Scientist: The target is an AMP-dependent ligase C-terminal domain-containing protein from Alphaproteobacteria.

Target sequence: MRVSEFEQAVLDKEEVVIRIRAPLATVLDDYDYERQASSSTSVTDWLENRILPKLKGSQVAVVDGNGQAPHGRTKLATLRATYER

Starting nanobody, numbered sequentially: EVQLVESGGGLVRAGGSLRLSCAASLRSPGDYIFRMGWFRQDPGKEREFVAAIYWKSGYTSYPDSVKGRFTISKDNARNAVYLQMNNLKPEDTAVYYCAVSDTAWIDEAAYKYWGQGTQVTVSS

Modelled complex:
Amino acid sequence: MRVSEFEQAVLDKEEVVIRIRAPLATVLDDYDYERQASSSTSVTDWLENRILPKLKGSQVAVVDGNGQAPHGRTKLATLRATYER
Amino acid sequence: EVQLVESGGGLVRAGGSLRLSCAASLRSPGDYIFRMGWFRQDPGKEREFVAAIYWKSGYTSYPDSVKGRFTISKDNARNAVYLQMNNLKPEDTAVYYCAVSDTAWIDEAAYKYWGQGTQVTVSS
Repeated sequence: MRVSEFEQAVLDKEEVVIRIRAPLATVLDDYDYERQASSSTSVTDWLENRILPKLKGSQVAVVDGNGQAPHGRTKLATLRATYER
Repeated sequence: EVQLVESGGGLVRAGGSLRLSCAASLRSPGDYIFRMGWFRQDPGKEREFVAAIYWKSGYTSYPDSVKGRFTISKDNARNAVYLQMNNLKPEDTAVYYCAVSDTAWIDEAAYKYWGQGTQVTVSS
């Protein structure tokens, strides 16, 4: 899937905003997990287990509801809550 | 606070190799390594991203300018990262800095802690 499709798939499944720094034509592996990642998972663990293996060397930012990057220890529950309203 | 000490810089002929080392000291219980990176800078210019390694998985990223020539690696037991630089070119001449980030951002601004730098000089 293309970068923008991957970012949208992550938003739809995980309720988390990411931005991948890659050339426009970059093709990534599919983000096709059956279940949303556990709310008790850290940003670090989530990125390293689900996101980074699919990025083929590209870097990724996580953007919270305030436009800031979360600390790696931040739980997905806390991160997801920043997008409300 | 994370303290960083670089070593391994020096003078080398074009086509040669160098290996840089960076040792991290985590001084407080709250100190955290999300990602380590190498940057380089010529005087009067902005720092340039060279390599990153994500601390838990070992996932790496490089710009096109060094891809295939430079390799970042880590040693968890020593809290250290290394930069193997092969097929060096005069344009690789710079001060090389090791850096640590504790957040999930990409840019240089995400790196909160920096070493003092080590000079690499590549002669033609």

Colleague: All structures and binding effects discussed here are computed, and none is measured.

Scientist: The first trial is G30N+T103V. Is that a predicted upgrade or downgrade in binding?

Colleague: A large predicted upgrade, and it becomes the parent. In CDR3, valine keeps threonine's packing against target P70 and H71 and adds A69, so a nonpolar side chain plausibly suits this patch. In CDR1, N30 only grazes target R73, as glycine does. Binder P29 and Y54 also gain hydrogen bonds to target R73 and Q59, respectively. Neither replacement can take sole credit.

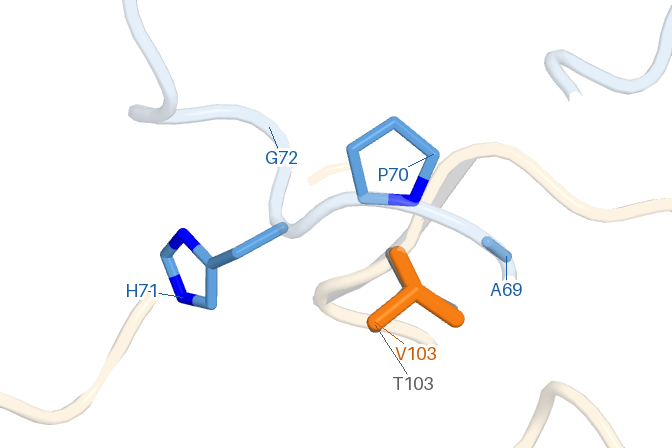
T103V beside target A69, P70 and H71, with the old side chain gray, the new one orange and target residues blue. The close-ups each come from a single predicted structure, whose polar contacts are dashed; only those that persist from model to model count as bonds in the text.

Scientist: Does D102E+I106P, both in CDR3, represent an improvement?

Colleague: Yes, a predicted improvement, making this the new parent. E102 keeps the backbone hydrogen bond to target G72 but stops packing on H71. P106 still rests on target Q59, V60 and A61, giving up R21. Binder P29 loses its bond, while W105 gains one to the backbone of target V62. Proline may stiffen the loop in a useful shape, though its effect isn't isolated.

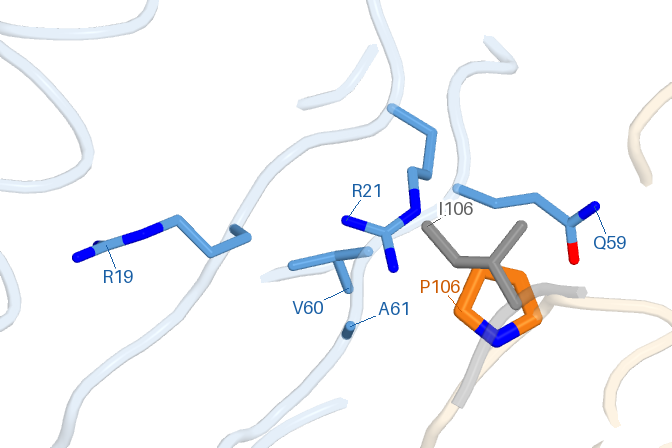
I106P near target R21, Q59, V60 and A61.

Scientist: Does Y59V+E102S outperform the parent?

Colleague: No, it is predicted to underperform badly. In CDR2, Y59 packs on target L52 and G57 and hydrogen-bonds to the backbone of G57 and S58. Valine, shorter and lacking a hydroxyl, keeps only L52. Since S102 preserves the bond to target G72, the missing tyrosine is the likelier cause.

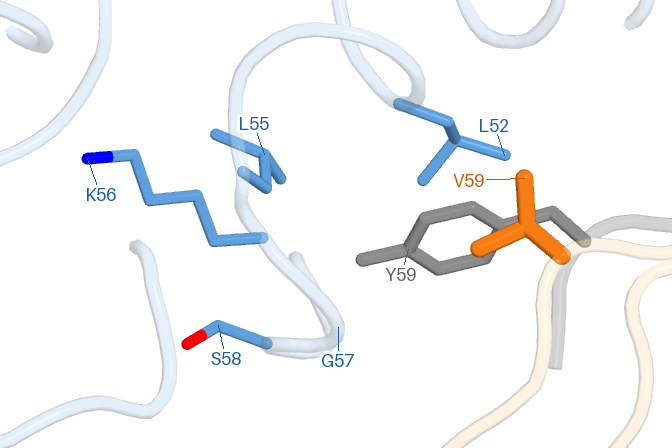
Y59V near target L52, G57 and S58.

Scientist: Is W105F+P106T expected to improve on the parent?

Colleague: No, it is a big predicted step backward. The parent's W105 spreads across target A61, V63 and G67 through A69, beside P106 on the target's strand. Phenylalanine is smaller and threonine more flexible than proline, but the variant has no reliable placement, so I can't say which contacts suffer.

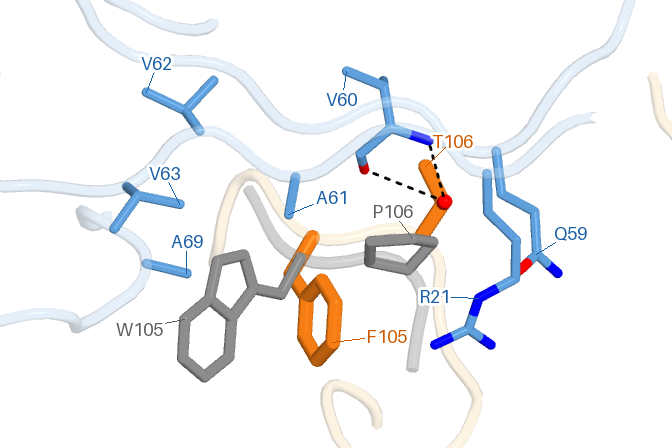
W105F+P106T near target Q59 through V63 and A69.

Scientist: Is Y54W+D107N an upgrade or a downgrade?

Colleague: A steep predicted downgrade. In the parent, CDR2's Y54 packs on target L52 and Q59 and hydrogen-bonds to Q59, while CDR3's D107 forms a salt bridge with target R21. Tryptophan adds bulk and asparagine removes the charge. Either could matter, and the variant's pose is too uncertain to tell.

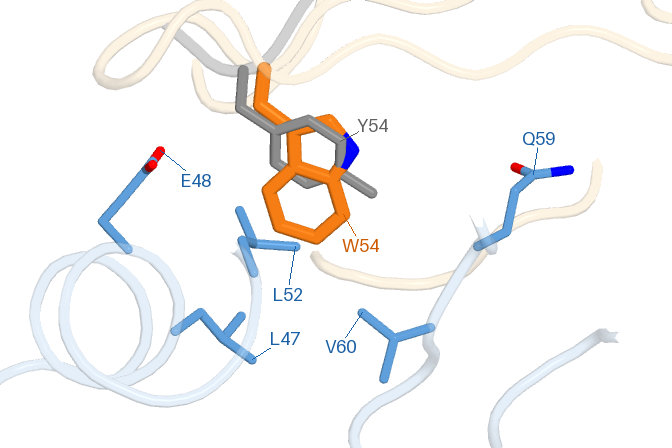
Y54W near target L52 and Q59.

Scientist: Does K56S+P106W improve binding?

Colleague: No, the prediction is a major regression. CDR2's K56 packs on target T44 and pairs with D45, whereas serine merely brushes E48. W106 keeps proline's contacts and adds target R19 and R21, yet binder Y54 and S61 lose hold of target Q59. The extra surface apparently can't offset these losses.

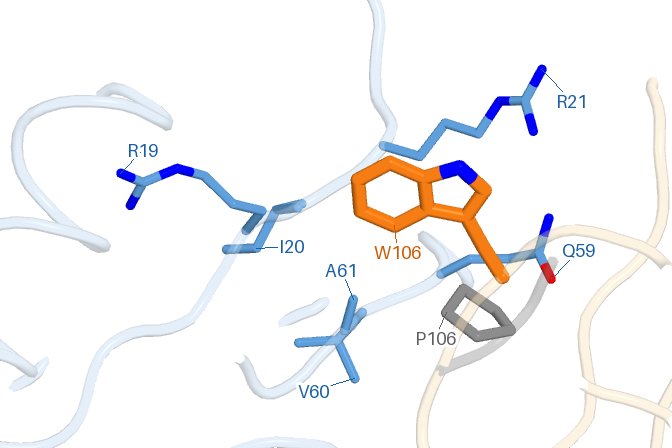
P106W near target R19, R21 and Q59 through A61.

Scientist: Does S57N+E102N outperform the parent?

Colleague: No, it falls far short in the prediction. CDR2's S57 packs against target E48 and hydrogen-bonds to it through both backbone and side chain. Asparagine may be too large there. Binder E102 binds target G72 through its backbone, which asparagine could also do, but no trustworthy pose shows what happens.

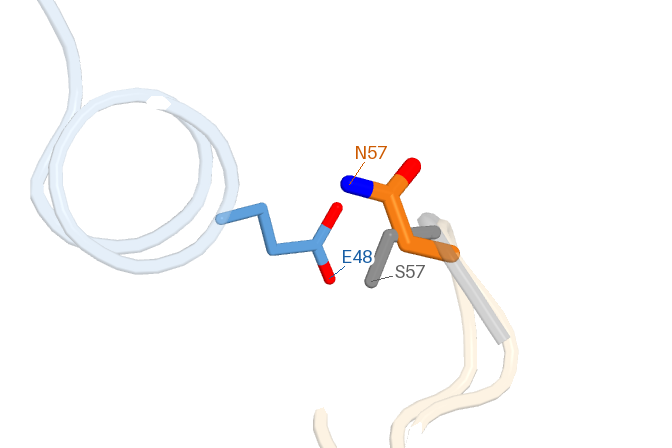
S57N beside target E48.

Scientist: Would S57G+D107G be an improvement on the parent?

Colleague: No, a large step backward is predicted. G57 in the binder keeps only the backbone bond to target E48, and G107 loses the salt bridge to target R21. Binder Y54 also leaves target Q59. Removing two polar side chains probably costs more than binder Y59 recovers by newly packing on target E48 and P53.

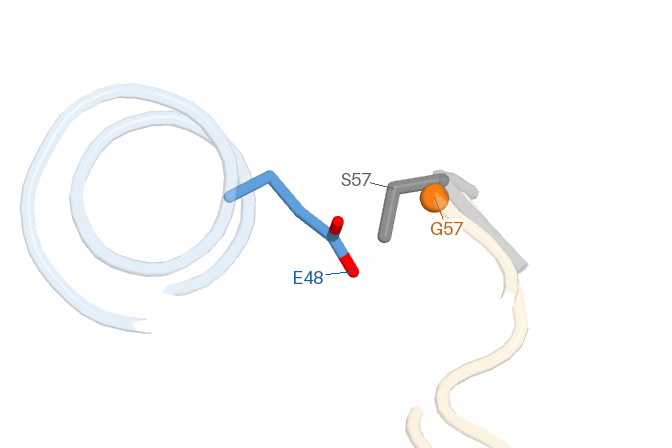
S57G beside target E48.

Scientist: Upgrade or downgrade for W105F+P106L?

Colleague: A large predicted downgrade. F105 retains only target A61 and A69, losing the rest of tryptophan's footprint and the bond to V62. L106 keeps proline's contacts and adds target R21, much like the starting isoleucine. That points toward the smaller ring at 105, although it is never changed alone.

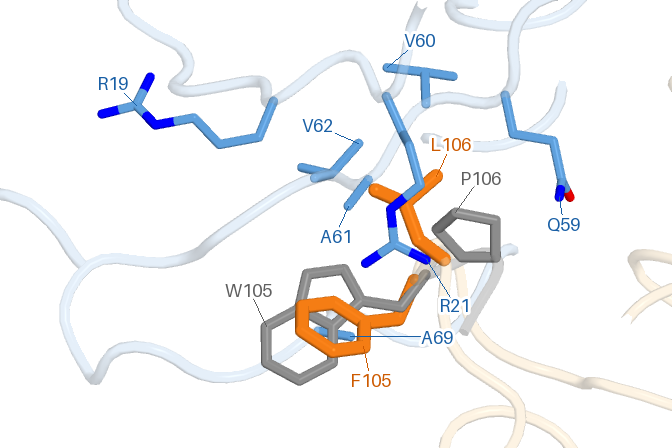
W105F+P106L near target R21, Q59 through V62 and A69.

Scientist: Does Y32P+T60Q represent an improvement?

Colleague: No, a predicted regression, though milder than the preceding ones. CDR1's Y32 hydrogen-bonds to target T44 and packs along H71, G72 and R73; proline reaches only R73. Binder position 60, in CDR2, hardly meets target G57 with either side chain, so I suspect the lost tyrosine.

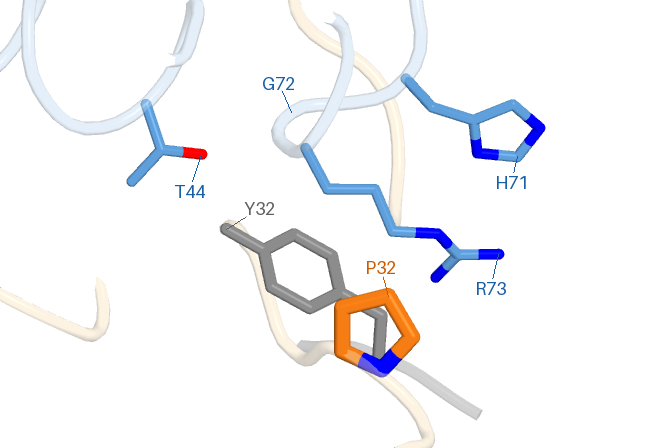
Y32P near target T44 and H71 through R73.

Scientist: Does Y54R+G58N, both in CDR2, beat the parent?

Colleague: No, it is predicted to do much worse. Arginine puts a flexible, charged chain where tyrosine lies against target L52 and Q59. Binder G58 only skims target E48, but glycine may help the loop turn. Without a dependable pose, both explanations stay tentative.

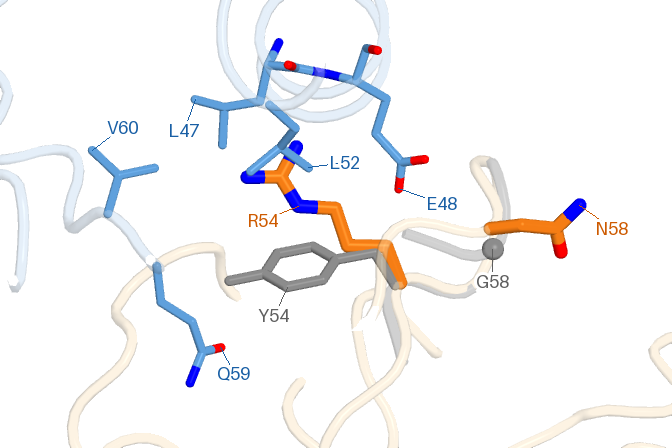
Y54R+G58N laid onto the parent's pose, near target E48, L52 and Q59.

Scientist: Is D31F+V103N expected to be better than the parent?

Colleague: No, a large setback is expected. In CDR1, D31's backbone bonds to target R73, while F31 makes no lasting contact. N103 keeps target A69 but loses P70 and H71, and binder A104 loses its backbone bond to target V62. Polar asparagine may fit this patch poorly and unsettle its neighbor.

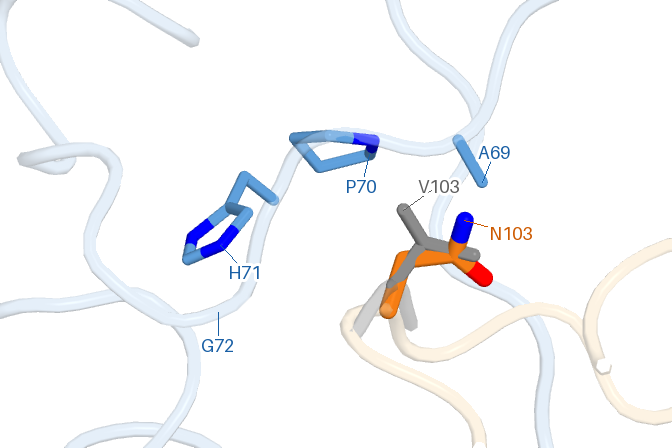
V103N near target A69, P70 and H71.

Scientist: Is Y54L+A104T an upgrade or a downgrade?

Colleague: A severe predicted downgrade. The parent's A104, in CDR3, nestles against target V62 and P70, with backbone hydrogen bonds to both. Branched threonine might crowd that spot, and leucine's side chain can't hydrogen-bond to target Q59. The variant has no convincing placement to check either idea.

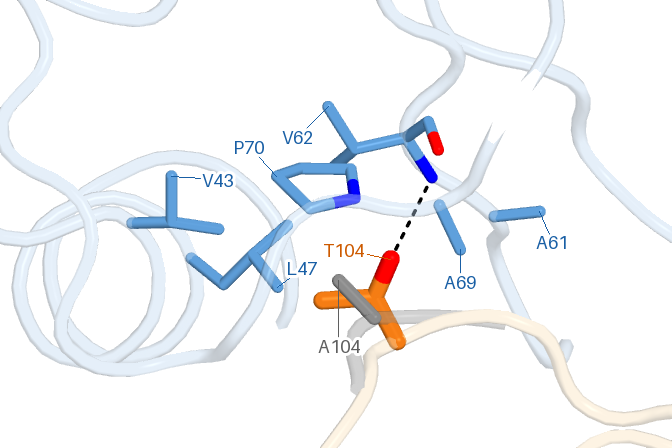
A104T near target V62 and P70.

Scientist: Does K56Q+S57P improve binding?

Colleague: No, it regresses sharply in the prediction. Glutamine lacks lysine's charge for target D45, and proline has neither serine's hydroxyl nor a backbone NH to offer target E48. The pose is unresolved, but that chemistry seems ill suited to this acidic helix.

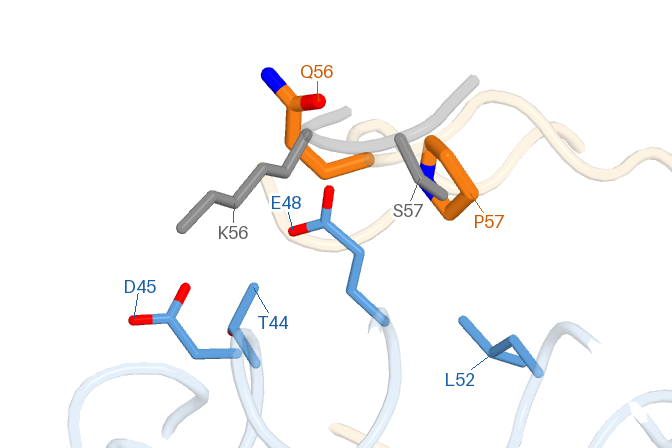
K56Q+S57P near target T44, D45 and E48.

Scientist: Does Y32K+F34Y, both in CDR1, outperform the parent?

Colleague: No, it is predicted to trail far behind. Lysine replaces the ring lying along target H71 through R73 and may be repelled by that arginine. F34 packs on target T44 and L47, where an added hydroxyl may not fit. These are guesses, since the variant's position is uncertain.

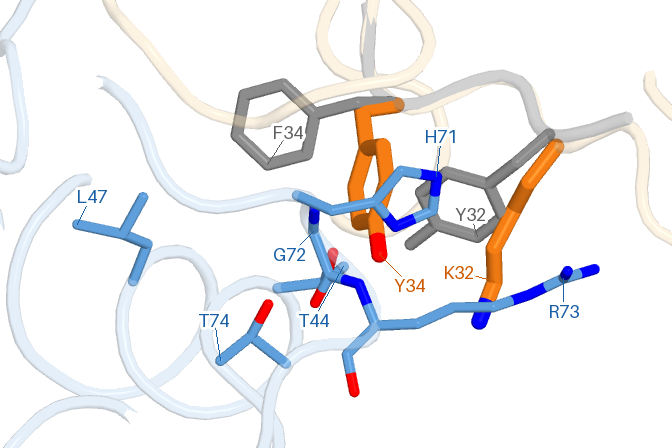
Y32K+F34Y laid onto the parent's pose, near target T44, L47 and H71 through R73.

Scientist: Is R35E+S61M an improvement on the parent?

Colleague: No, a large predicted decline, with no credible pose. CDR2's S61 hydrogen-bonds to the backbone of target G57 and packs on Q59; methionine is longer and has no hydroxyl. CDR1's R35 scarcely reaches target Q59, so its contacts can't tell us what the charge reversal does.

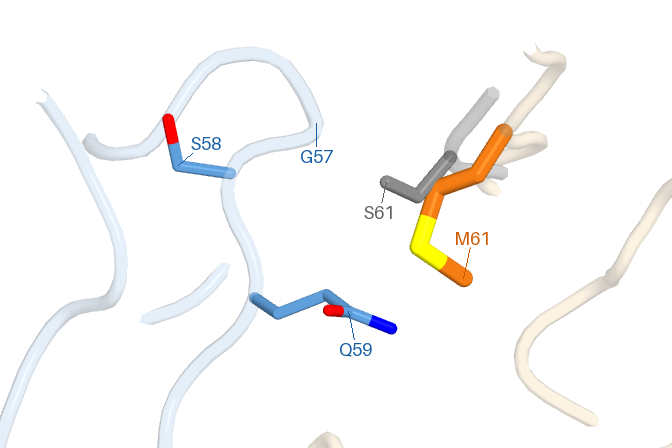
S61M near target G57, S58 and Q59.

Scientist: Which design is best overall?

Colleague: The second trial's, carrying G30N+D102E+T103V+I106P. It is predicted to bind far better than the start, with a confidently modelled interface.

Final sequence: EVQLVESGGGLVRAGGSLRLSCAASLRSPNDYIFRMGWFRQDPGKEREFVAAIYWKSGYTSYPDSVKGRFTISKDNARNAVYLQMNNLKPEDTAVYYCAVSEVAWPDEAAYKYWGQGTQVTVSS

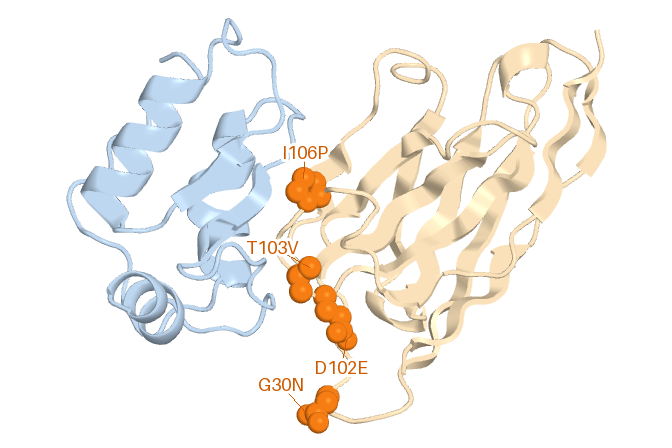
The final complex, with the target pale blue, the binder pale orange and side chains differing from the start as orange spheres.

Scientist: What does this target want from a binder?

Colleague: With the caution that every replacement comes paired, the predictions favor a largely nonpolar CDR3 along target Q59 through V63 and A69 through H71: valine at 103, small alanine at 104, broad tryptophan at 105 and proline at 106. Binder 102 contributes mainly backbone bonding.

Around that, they favor tyrosines at binder 32, 54 and 59 for combined packing and hydrogen bonding, and phenylalanine at 34 against target L47. Binder K56 and D107 complement the charges of target D45 and R21, while small serines at 57 and 61 reach target E48 and G57.

They argue against shrinking those aromatics, neutralizing the salt bridges, enlarging the small residues or putting an amide at 103. Added bulk at 106 touches more of the target without rescuing the variants that carry it.